Q: What is the target, and where does the binder sit?

A: It is a protein from Desulfosarcina ovata containing a DeoR-like transcriptional repressor C-terminal sensor domain. The site spans a helix near the start of the chain, neighbouring strands and surrounding loops. All structures and outcomes here come from computation, and no affinity is measured.

Q: The target sequence is: MADASTTVLALIDILQAKTDLTIITNSVKLLNDYARAGFTLIGTGGGLRAHSFAFVGALACRTLEAYNVDLALISCKGLDRERGVMESNEPEALVKQVMVRQAKTRILLADHTKFDQIVFMRTLDYANLDYVITDREPKRAWVDFFKKEGVQLIY

The starting design, a 68-residue minibinder, is: NSENDLFTQDELQRMQKWFKAAVKFLLYAKRLRAQGSGGEVERKIQEGKEKMEREKAQIDADYDRKNQ

Predicted starting complex, target first:
Amino acid sequence: MADASTTVLALIDILQAKTDLTIITNSVKLLNDYARAGFTLIGTGGGLRAHSFAFVGALACRTLEAYNVDLALISCKGLDRERGVMESNEPEALVKQVMVRQAKTRILLADHTKFDQIVFMRTLDYANLDYVITDREPKRAWVDFFKKEGVQLIY
Amino acid sequence: NSENDLFTQDELQRMQKWFKAAVKFLLYAKRLRAQGSGGEVERKIQEGKEKMEREKAQIDADYDRKNQ
């Protein structure tokens, strides 16, 4: 499963080369950009959130709940060691919670600007993640924290 | 490492390098658009996008050589 972030889109081509690929997504941009790709592409449907260009809501979540998948790729708006992984709005947070719940392997993509940022809504605990991929080495406190939480940090 | 059946450590590092290239471009484009909009701003953004794509291609080439 892949969320609607532009950073998740950047990694789709790597996954395509690795294996036969089925992508289930709420992202209108991903659906548009890969409509003619050689892999299976499943849209969730649901209410369109124009600001994120993605489907959200009960139907989107129910669609995701129908699938058990190998991988969830998600992004966030902020990370805090005590408050967890956070989003700026509830509709996107709920979709991401389902994506992570339905996946065997859960990867969070978060650039350095997201660390120590507190935003509107807690989306996930770190217990819900297997990997965090970031663009540069975070503070030692974060490295130690992810090690304690059993989350592999890739920088 | 072999902590995850889905990805090797080399694959995870390739993904990280792609992510880093994308973030570098996205933050650059965001900064330029905050300074204004116009033909010169959009040209610089397009040049940055092309640079990002070349970096991704180099990352893939390096990965392929290492893992053939």
């Amino acid at each position: 499963m892949a969320d609607a972030s532009t950073t998740v889109l950047a990694l789709i081509d790597i996954l395509q080369a690795k294996t036969d690929l089925t992508i289930i997504t709420n992202s209108v941009k991903l659906l548009n950009d890969y409509a003619r790709a050689g892999f299976t592409l499943i849209g969730t449907g649901g209410g369109l959130r124009a600001h994120s260009f993605a489907f959200v809501g009960a139907l989107a979540c129910r669609t995701l709940e129908a699938y058990n998948v190998d991988l969830a790729l998600i992004s966030c708006k902020g990370l805090d060691r005590e408050r967890g992984v956070m989003e700026s709005n509830e509709p996107e947070a709920l979709v991401k919670q389902v994506m992570v719940r339905q996946a065997k392997t859960r990867i969070l993509l978060a650039d350095h600007t997201k660390f120590d940022q507190i935003v509107f809504m807690r989306t996930l605990d770190y217990a819900n993640l297997d990997y965090v991929i970031t663009d540069r080495e975070p503070k030692r406190a974060w490295v130690d924290f992810f090690k304690k939480e059993g989350v592999q940090l890739i920088y | 490492n072999s902590e995850n059946d889905l990805f090797t450590q080399d694959e995870l590092q390739r993904m990280q390098k792609w992510f880093k290239a994308a973030v570098k471009f996205l933050l650059y484009a965001k900064r330029l658009r905050a300074q204004g909009s116009g033909g010169e701003v959009e040209r610089k953004i397009q040049e940055g996008k092309e640079k990002m794509e070349r970096e991704k291609a180099q990352i893939d080439a390096d990965y392929d050589r290492k893992n053939q």

How do they meet?

A: Through the binder's opening loop and first helix. Replacements always refer to the binder, and each candidate is built on the running best and compared with it.

Q: Take Trp18Asp/Leu26Phe/Asp64Phe. Trp18 lies against the target's Ala10, Asp13 and Ile14, Leu26 grazes its Thr6 and Thr7, and Asp64 has no steady contact. What happens?

A: Predicted affinity falls sharply, and no reliable pose emerges. An aspartate beside the target's Asp13 could be repelled, but the three replacements cannot be separated.

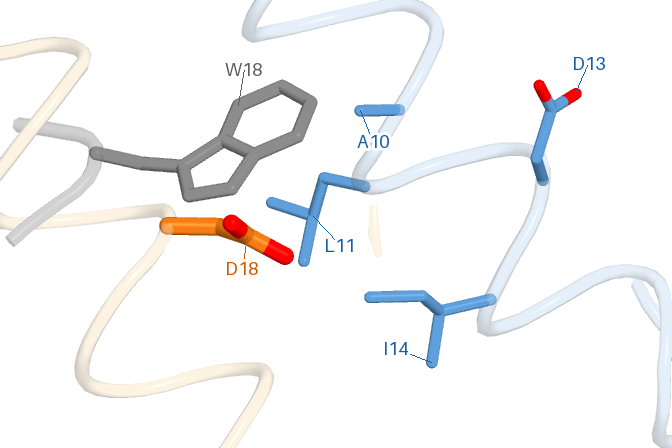
Trp18Asp near target Ala10, Asp13 and Ile14, with the old side chain gray, the new one orange and target residues blue. Each close-up shows one of several predicted models, with close polar atoms joined by dashes; the discussion ignores those that don't recur across predictions.

Q: What about Phe7Tyr? This loop phenylalanine nestles among the target's Leu15, Lys18, Leu71 and Ile107.

A: The ranking is about level, so the starting design stays. The pose changes, however, with Tyr7 hydrogen bonding to target Asp111. A mostly nonpolar patch may suit the added hydroxyl poorly.

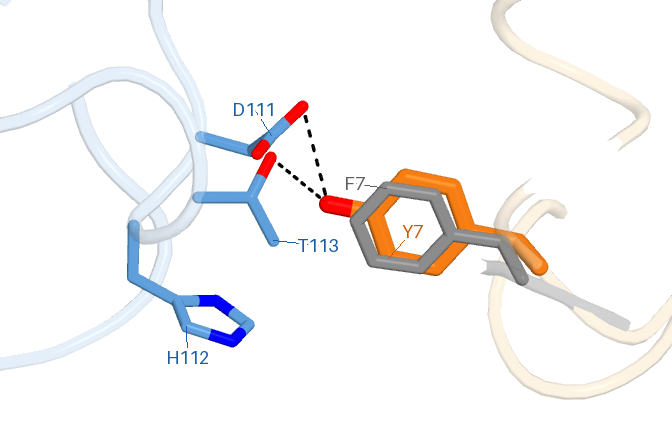
Phe7Tyr with target Asp111, His112 and Thr113, the old binder overlaid on the new pose.

Q: Phe19, in the first helix, touches the target's Thr7, Leu109 through Asp111, and Ile133 through Asp135. How does Phe19Ile fare?

A: It underperforms in silico and has no dependable pose. The shorter, branched isoleucine probably cannot fill this pocket as a flat ring does.

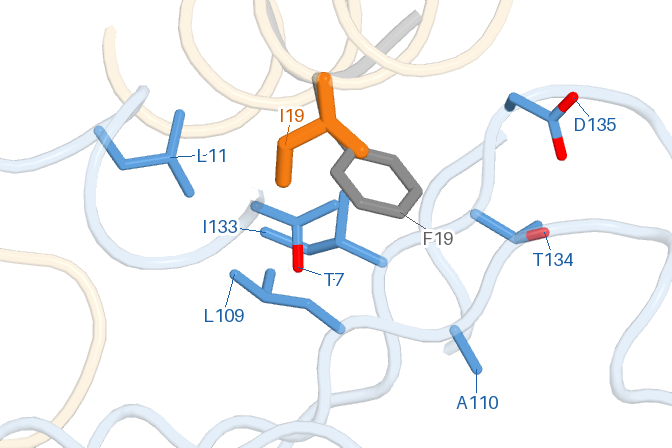
Phe19Ile overlaid on the earlier pose, near target Thr7, Leu109 and Ile133.

Q: And Leu26Gln, farther along that helix, where leucine only skims the target's Thr6 and Thr7?

A: Computed binding goes up, making this the running best. Gln26 also just skims those threonines, while binder Glu11 loses its packing with target Lys18, and binder Trp18 with target Ala10. The contacts do not explain the gain, though an amide may suit this polar edge.

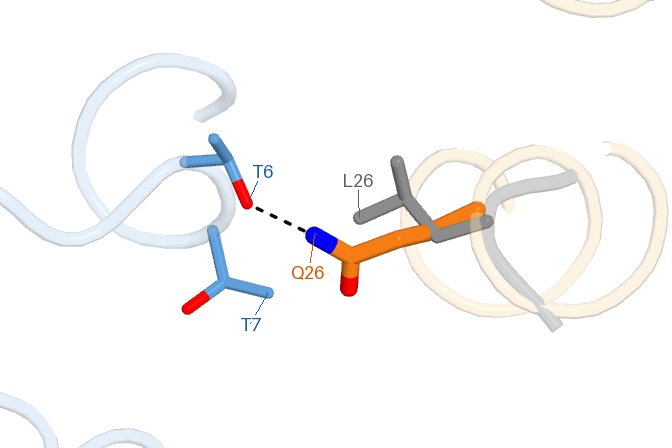
Leu26Gln beside target Thr6 and Thr7.

Q: Consider Trp18Tyr/Phe19Tyr/Tyr63Phe. Trp18 now touches the target's Asp13 and Ile14, Phe19 fills its pocket, and Tyr63, in the second helix, has no lasting contact.

A: This candidate ranks higher, and all three replacements carry forward. Tyr18 retains only target Ile14, and Phe63 still makes no steady contact. Tyr19 keeps the pocket contacts except Asp135 and hydrogen bonds to the backbone of target Ala110 and Asp111. Those bonds plausibly help, although no candidate isolates them.

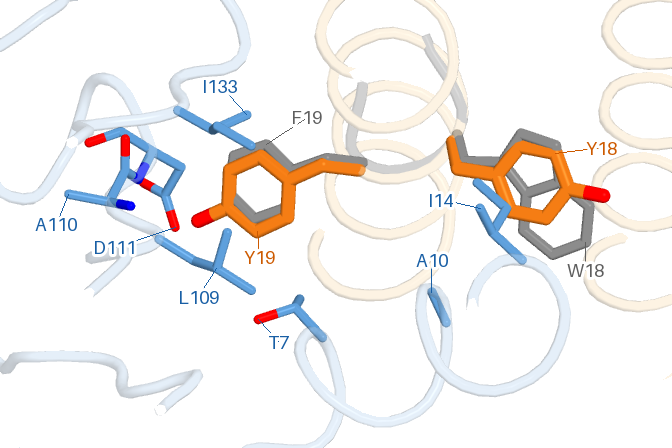
Phe19Tyr and Trp18Tyr with target Ile14, Ala110 and Asp111.

Q: What does Asn4Trp/Leu6Lys/Leu12Phe do? In the loop, Asn4 has no stable contact, while Leu6 touches target Leu71 and forms a backbone hydrogen bond with target Lys18. Helical Leu12 rests against target Tyr131 and Ile154.

A: The predicted effect is strongly negative. Trp4 reaches the target's Leu15, Lys18, Leu21 and Asp70, Phe12 keeps leucine's partners, and binder Gln16 gains a hydrogen bond to the backbone of target Asp135. But Lys6 disengages, binder Phe7 loses target Ile107, and binder Gln9 loses its hydrogen bond to target Gln152. The new contacts apparently cannot offset these losses.

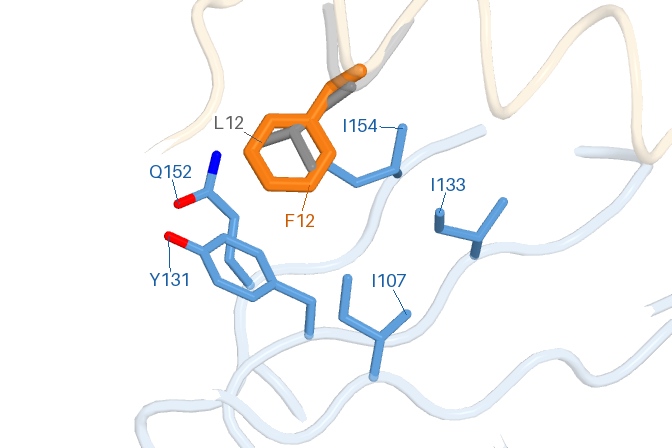
Leu12Phe among target Ile107, Tyr131, Gln152 and Ile154.

Q: Suppose that leucine between target Tyr131 and Ile154 changes alone, as Leu12Tyr?

A: Predicted affinity falls. Tyr12 touches the same pair, but binder Phe7 again loses target Ile107. Since both aromatic replacements coincide with that loss, a ring here may crowd the binder's loop.

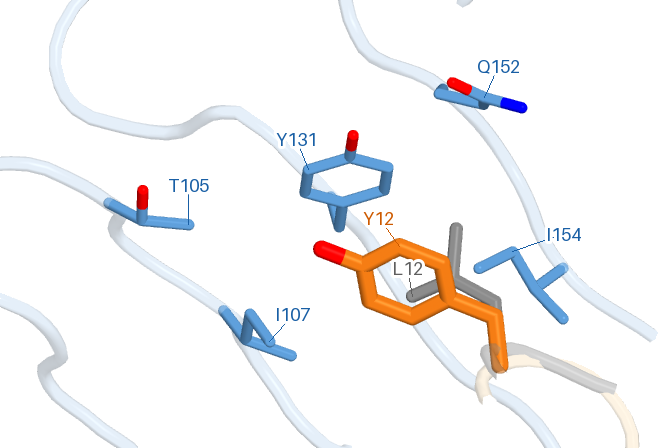
Leu12Tyr near target Ile107, Tyr131 and Ile154.

Q: How about Leu6Val, at the loop residue that engages target Leu71 and Lys18?

A: It ranks lower. Val6 merely brushes Lys18, with neither the hydrogen bond nor the Leu71 contact. Leucine's nonpolar reach seems to hold the loop in place.

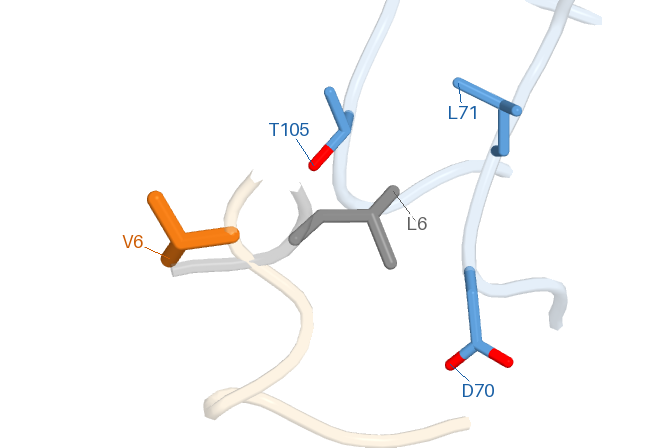
Leu6Val near target Asp70, Leu71 and Thr105.

Q: In Gln13Asn/Leu27Trp/Lys56His, each old residue makes only glancing contact in the running best: Gln13 with target Ile154 and Tyr155, Leu27 with His112, and Lys56 with Ala10 and Asp13. The result?

A: Computed binding goes down. Trp27 settles against target Thr113, while Asn13 grazes only Ile154 and His56 only Ala10. Removing a positive charge near target Asp13 might contribute, but the cause is unclear.

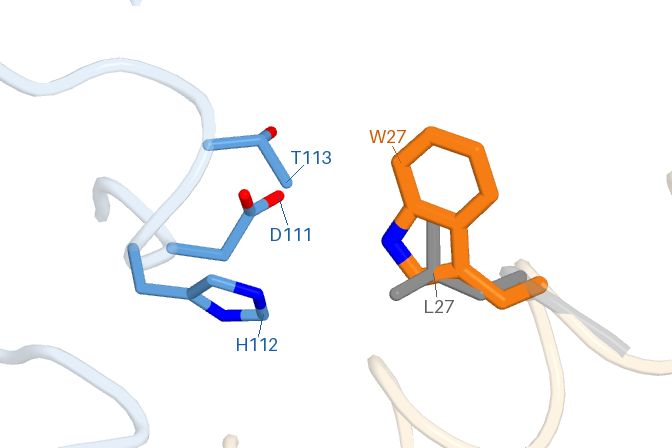
Leu27Trp beside target Asp111, His112 and Thr113.

Q: Does Asn4Gly matter, given that this loop asparagine has no steady partner?

A: The candidate underperforms badly in silico. Gly4 makes just a faint contact with target Lys104, which does not explain the drop. Asparagine may help shape the loop, a role that neither glycine nor tryptophan need preserve.

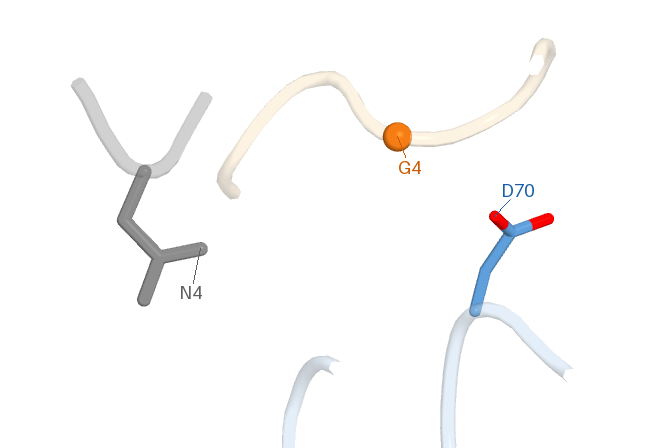
Asn4Gly near target Asp70, the old binder overlaid on the new pose.

Q: Now Glu11Gln/Leu12Met/Met15Gln, all in the first helix. Glu11 forms a salt bridge with target Lys18, Leu12 touches target Tyr131 and Ile154, and Met15 meets target Leu11, Ile14 and Ile133.

A: Predicted affinity drops steeply, leaving no trustworthy pose. The candidate removes a charge pair and puts a polar amide where methionine met a hydrophobic surface. Either could hurt, as could the change at position 12.

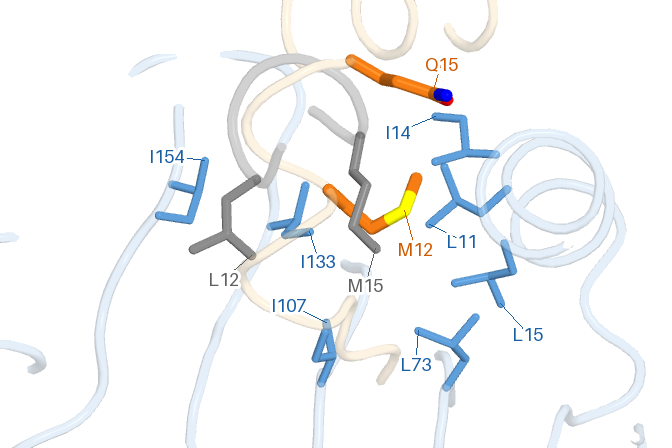
Leu12Met and Met15Gln overlaid on the earlier pose, near target Leu11, Ile14, Ile133 and Ile154.

Q: What follows from Tyr19Arg, replacing the pocket ring that hydrogen bonds to the backbone of target Ala110 and Asp111?

A: It ranks far lower, and its placement is uncertain. Despite the nearby aspartates, a flexible, charged side chain probably fits poorly between target Leu109 and Ile133.

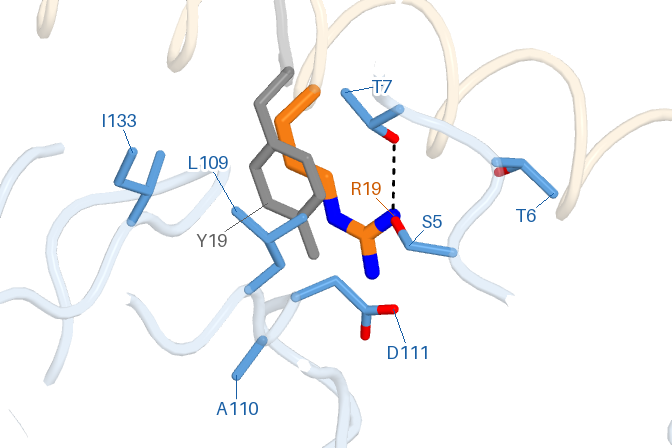
Tyr19Arg near target Thr7, Leu109, Asp111 and Ile133.

Q: And Arg14Lys, where the binder's helical arginine leans on the target's Ile14?

A: Computed binding is essentially unchanged, so Arg14 stays. Lysine makes the same contact, suggesting that either long side chain can cover the isoleucine.

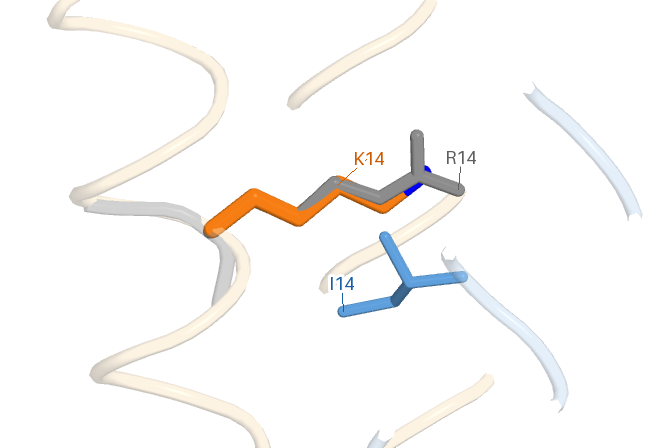
Arg14Lys against target Ile14.

Q: Take Met15Asp/Tyr19Gly/Lys56Gln. Met15 covers target Leu11, Ile14 and Ile133, Tyr19 occupies the pocket, and Lys56 lightly touches target Ala10 and Asp13.

A: The predicted effect is severely negative, with no convincing pose. Aspartate brings charge to a nonpolar patch, while glycine empties the pocket and can weaken a helix. Both are likely liabilities, but their shares are unknown.

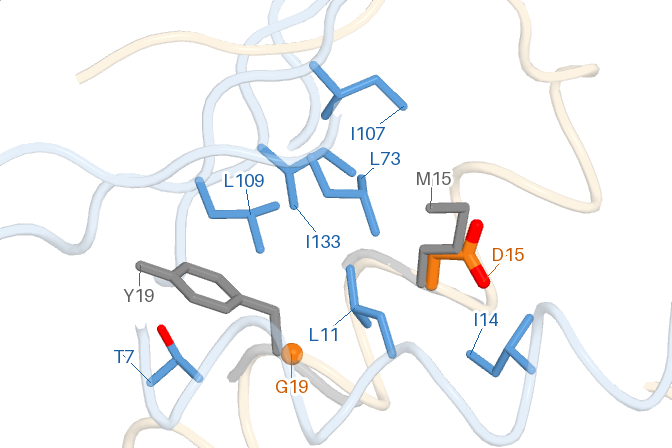
Tyr19Gly and Met15Asp overlaid on the earlier pose, near target Leu11, Leu109 and Ile133.

Q: What about Tyr18Arg? The tyrosine touches only target Ile14.

A: Predicted affinity rises, and this becomes the running best. Arg18 keeps Ile14, adds a salt bridge to target Asp13 and hydrogen bonds to the backbone of target Ala10. Its stem probably supplies the packing while its tip complements the acid, consistent with the earlier drop when aspartate was among the replacements.

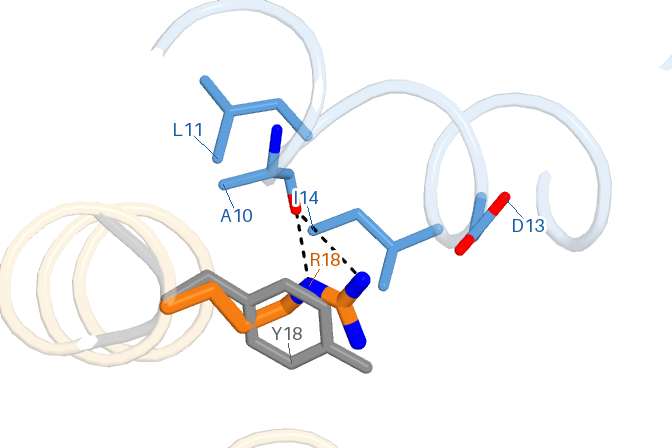
Tyr18Arg with target Ala10, Asp13 and Ile14.

Q: How does Lys20Ala compare, given that this helical lysine lies against target Asp135?

A: It ranks about the same and is not kept. Alanine still touches Asp135, so the lysine's charge seems to add little.

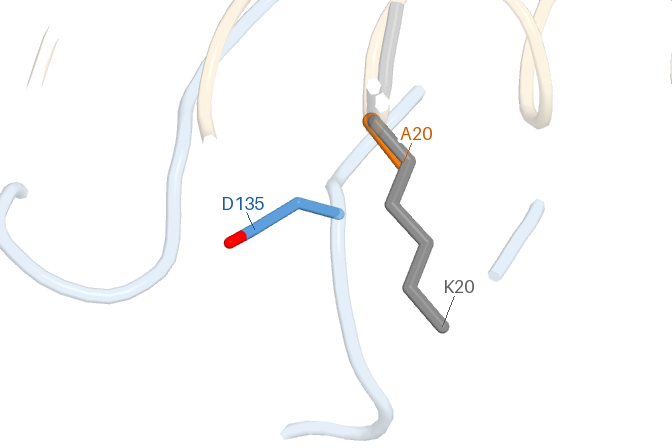
Lys20Ala beside target Asp135.

Q: Consider Gln13Met/Ala22Arg/Asp60Glu. The old residues are all peripheral: Gln13 by target Ile154 and Tyr155, Ala22 by Thr7 and Ala10, and Asp60 by Ile14.

A: The predicted effect is neutral, and the running best stands. Arg22 makes fuller contact with target Thr7 and Ala10, while Met13 and Glu60 remain marginal. Extra contact at the rim may count for little, or the changes may cancel.

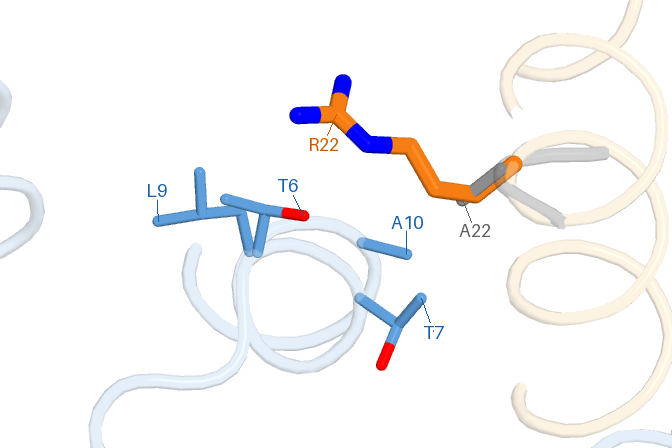
Ala22Arg near target Thr6, Thr7 and Ala10.

Q: Which design is best overall?

A: The one carrying Trp18Arg/Phe19Tyr/Leu26Gln/Tyr63Phe, which ranks far above the start and has a confidently predicted interface. In this model, Gln26 also hydrogen bonds to target Thr6.

Its sequence is: NSENDLFTQDELQRMQKRYKAAVKFQLYAKRLRAQGSGGEVERKIQEGKEKMEREKAQIDADFDRKNQ

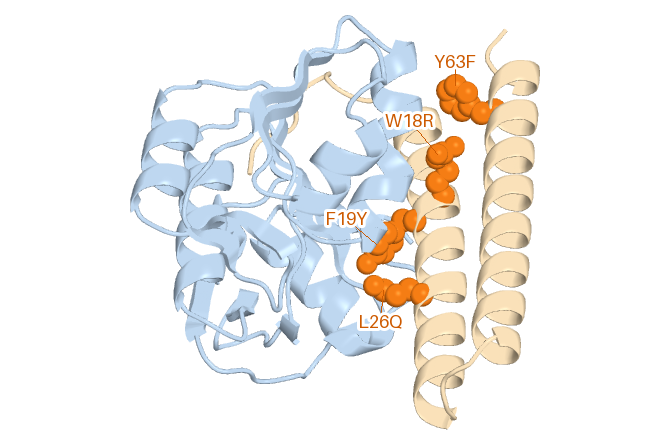
The final complex, with the target pale blue, the binder pale orange and side chains differing from the start as orange spheres.

Q: So what does this target want from a binder?

A: The predictions favor an aromatic ring at binder position 19, in the pocket by target Leu109 and Ile133, with tyrosine also reaching backbone partners. They favor arginine at 18, opposite target Asp13, and glutamine over leucine at 26, beside the target's threonines.

The best design also keeps a hydrophobic run of Leu6, Phe7, Leu12 and Met15, along with Asn4 in the loop and Glu11 paired with target Lys18. The evidence for Glu11 and Met15 comes only from combined replacements. Positions 14 and 20 tolerate the changes tried.

The predictions argue against small, branched or charged residues at 19, rings at 12, valine at 6 and glycine at 4, and less certainly against polar residues at 15 or an acid at 18. They favor matching each side chain to the shape and charge of its patch over simply adding contacts.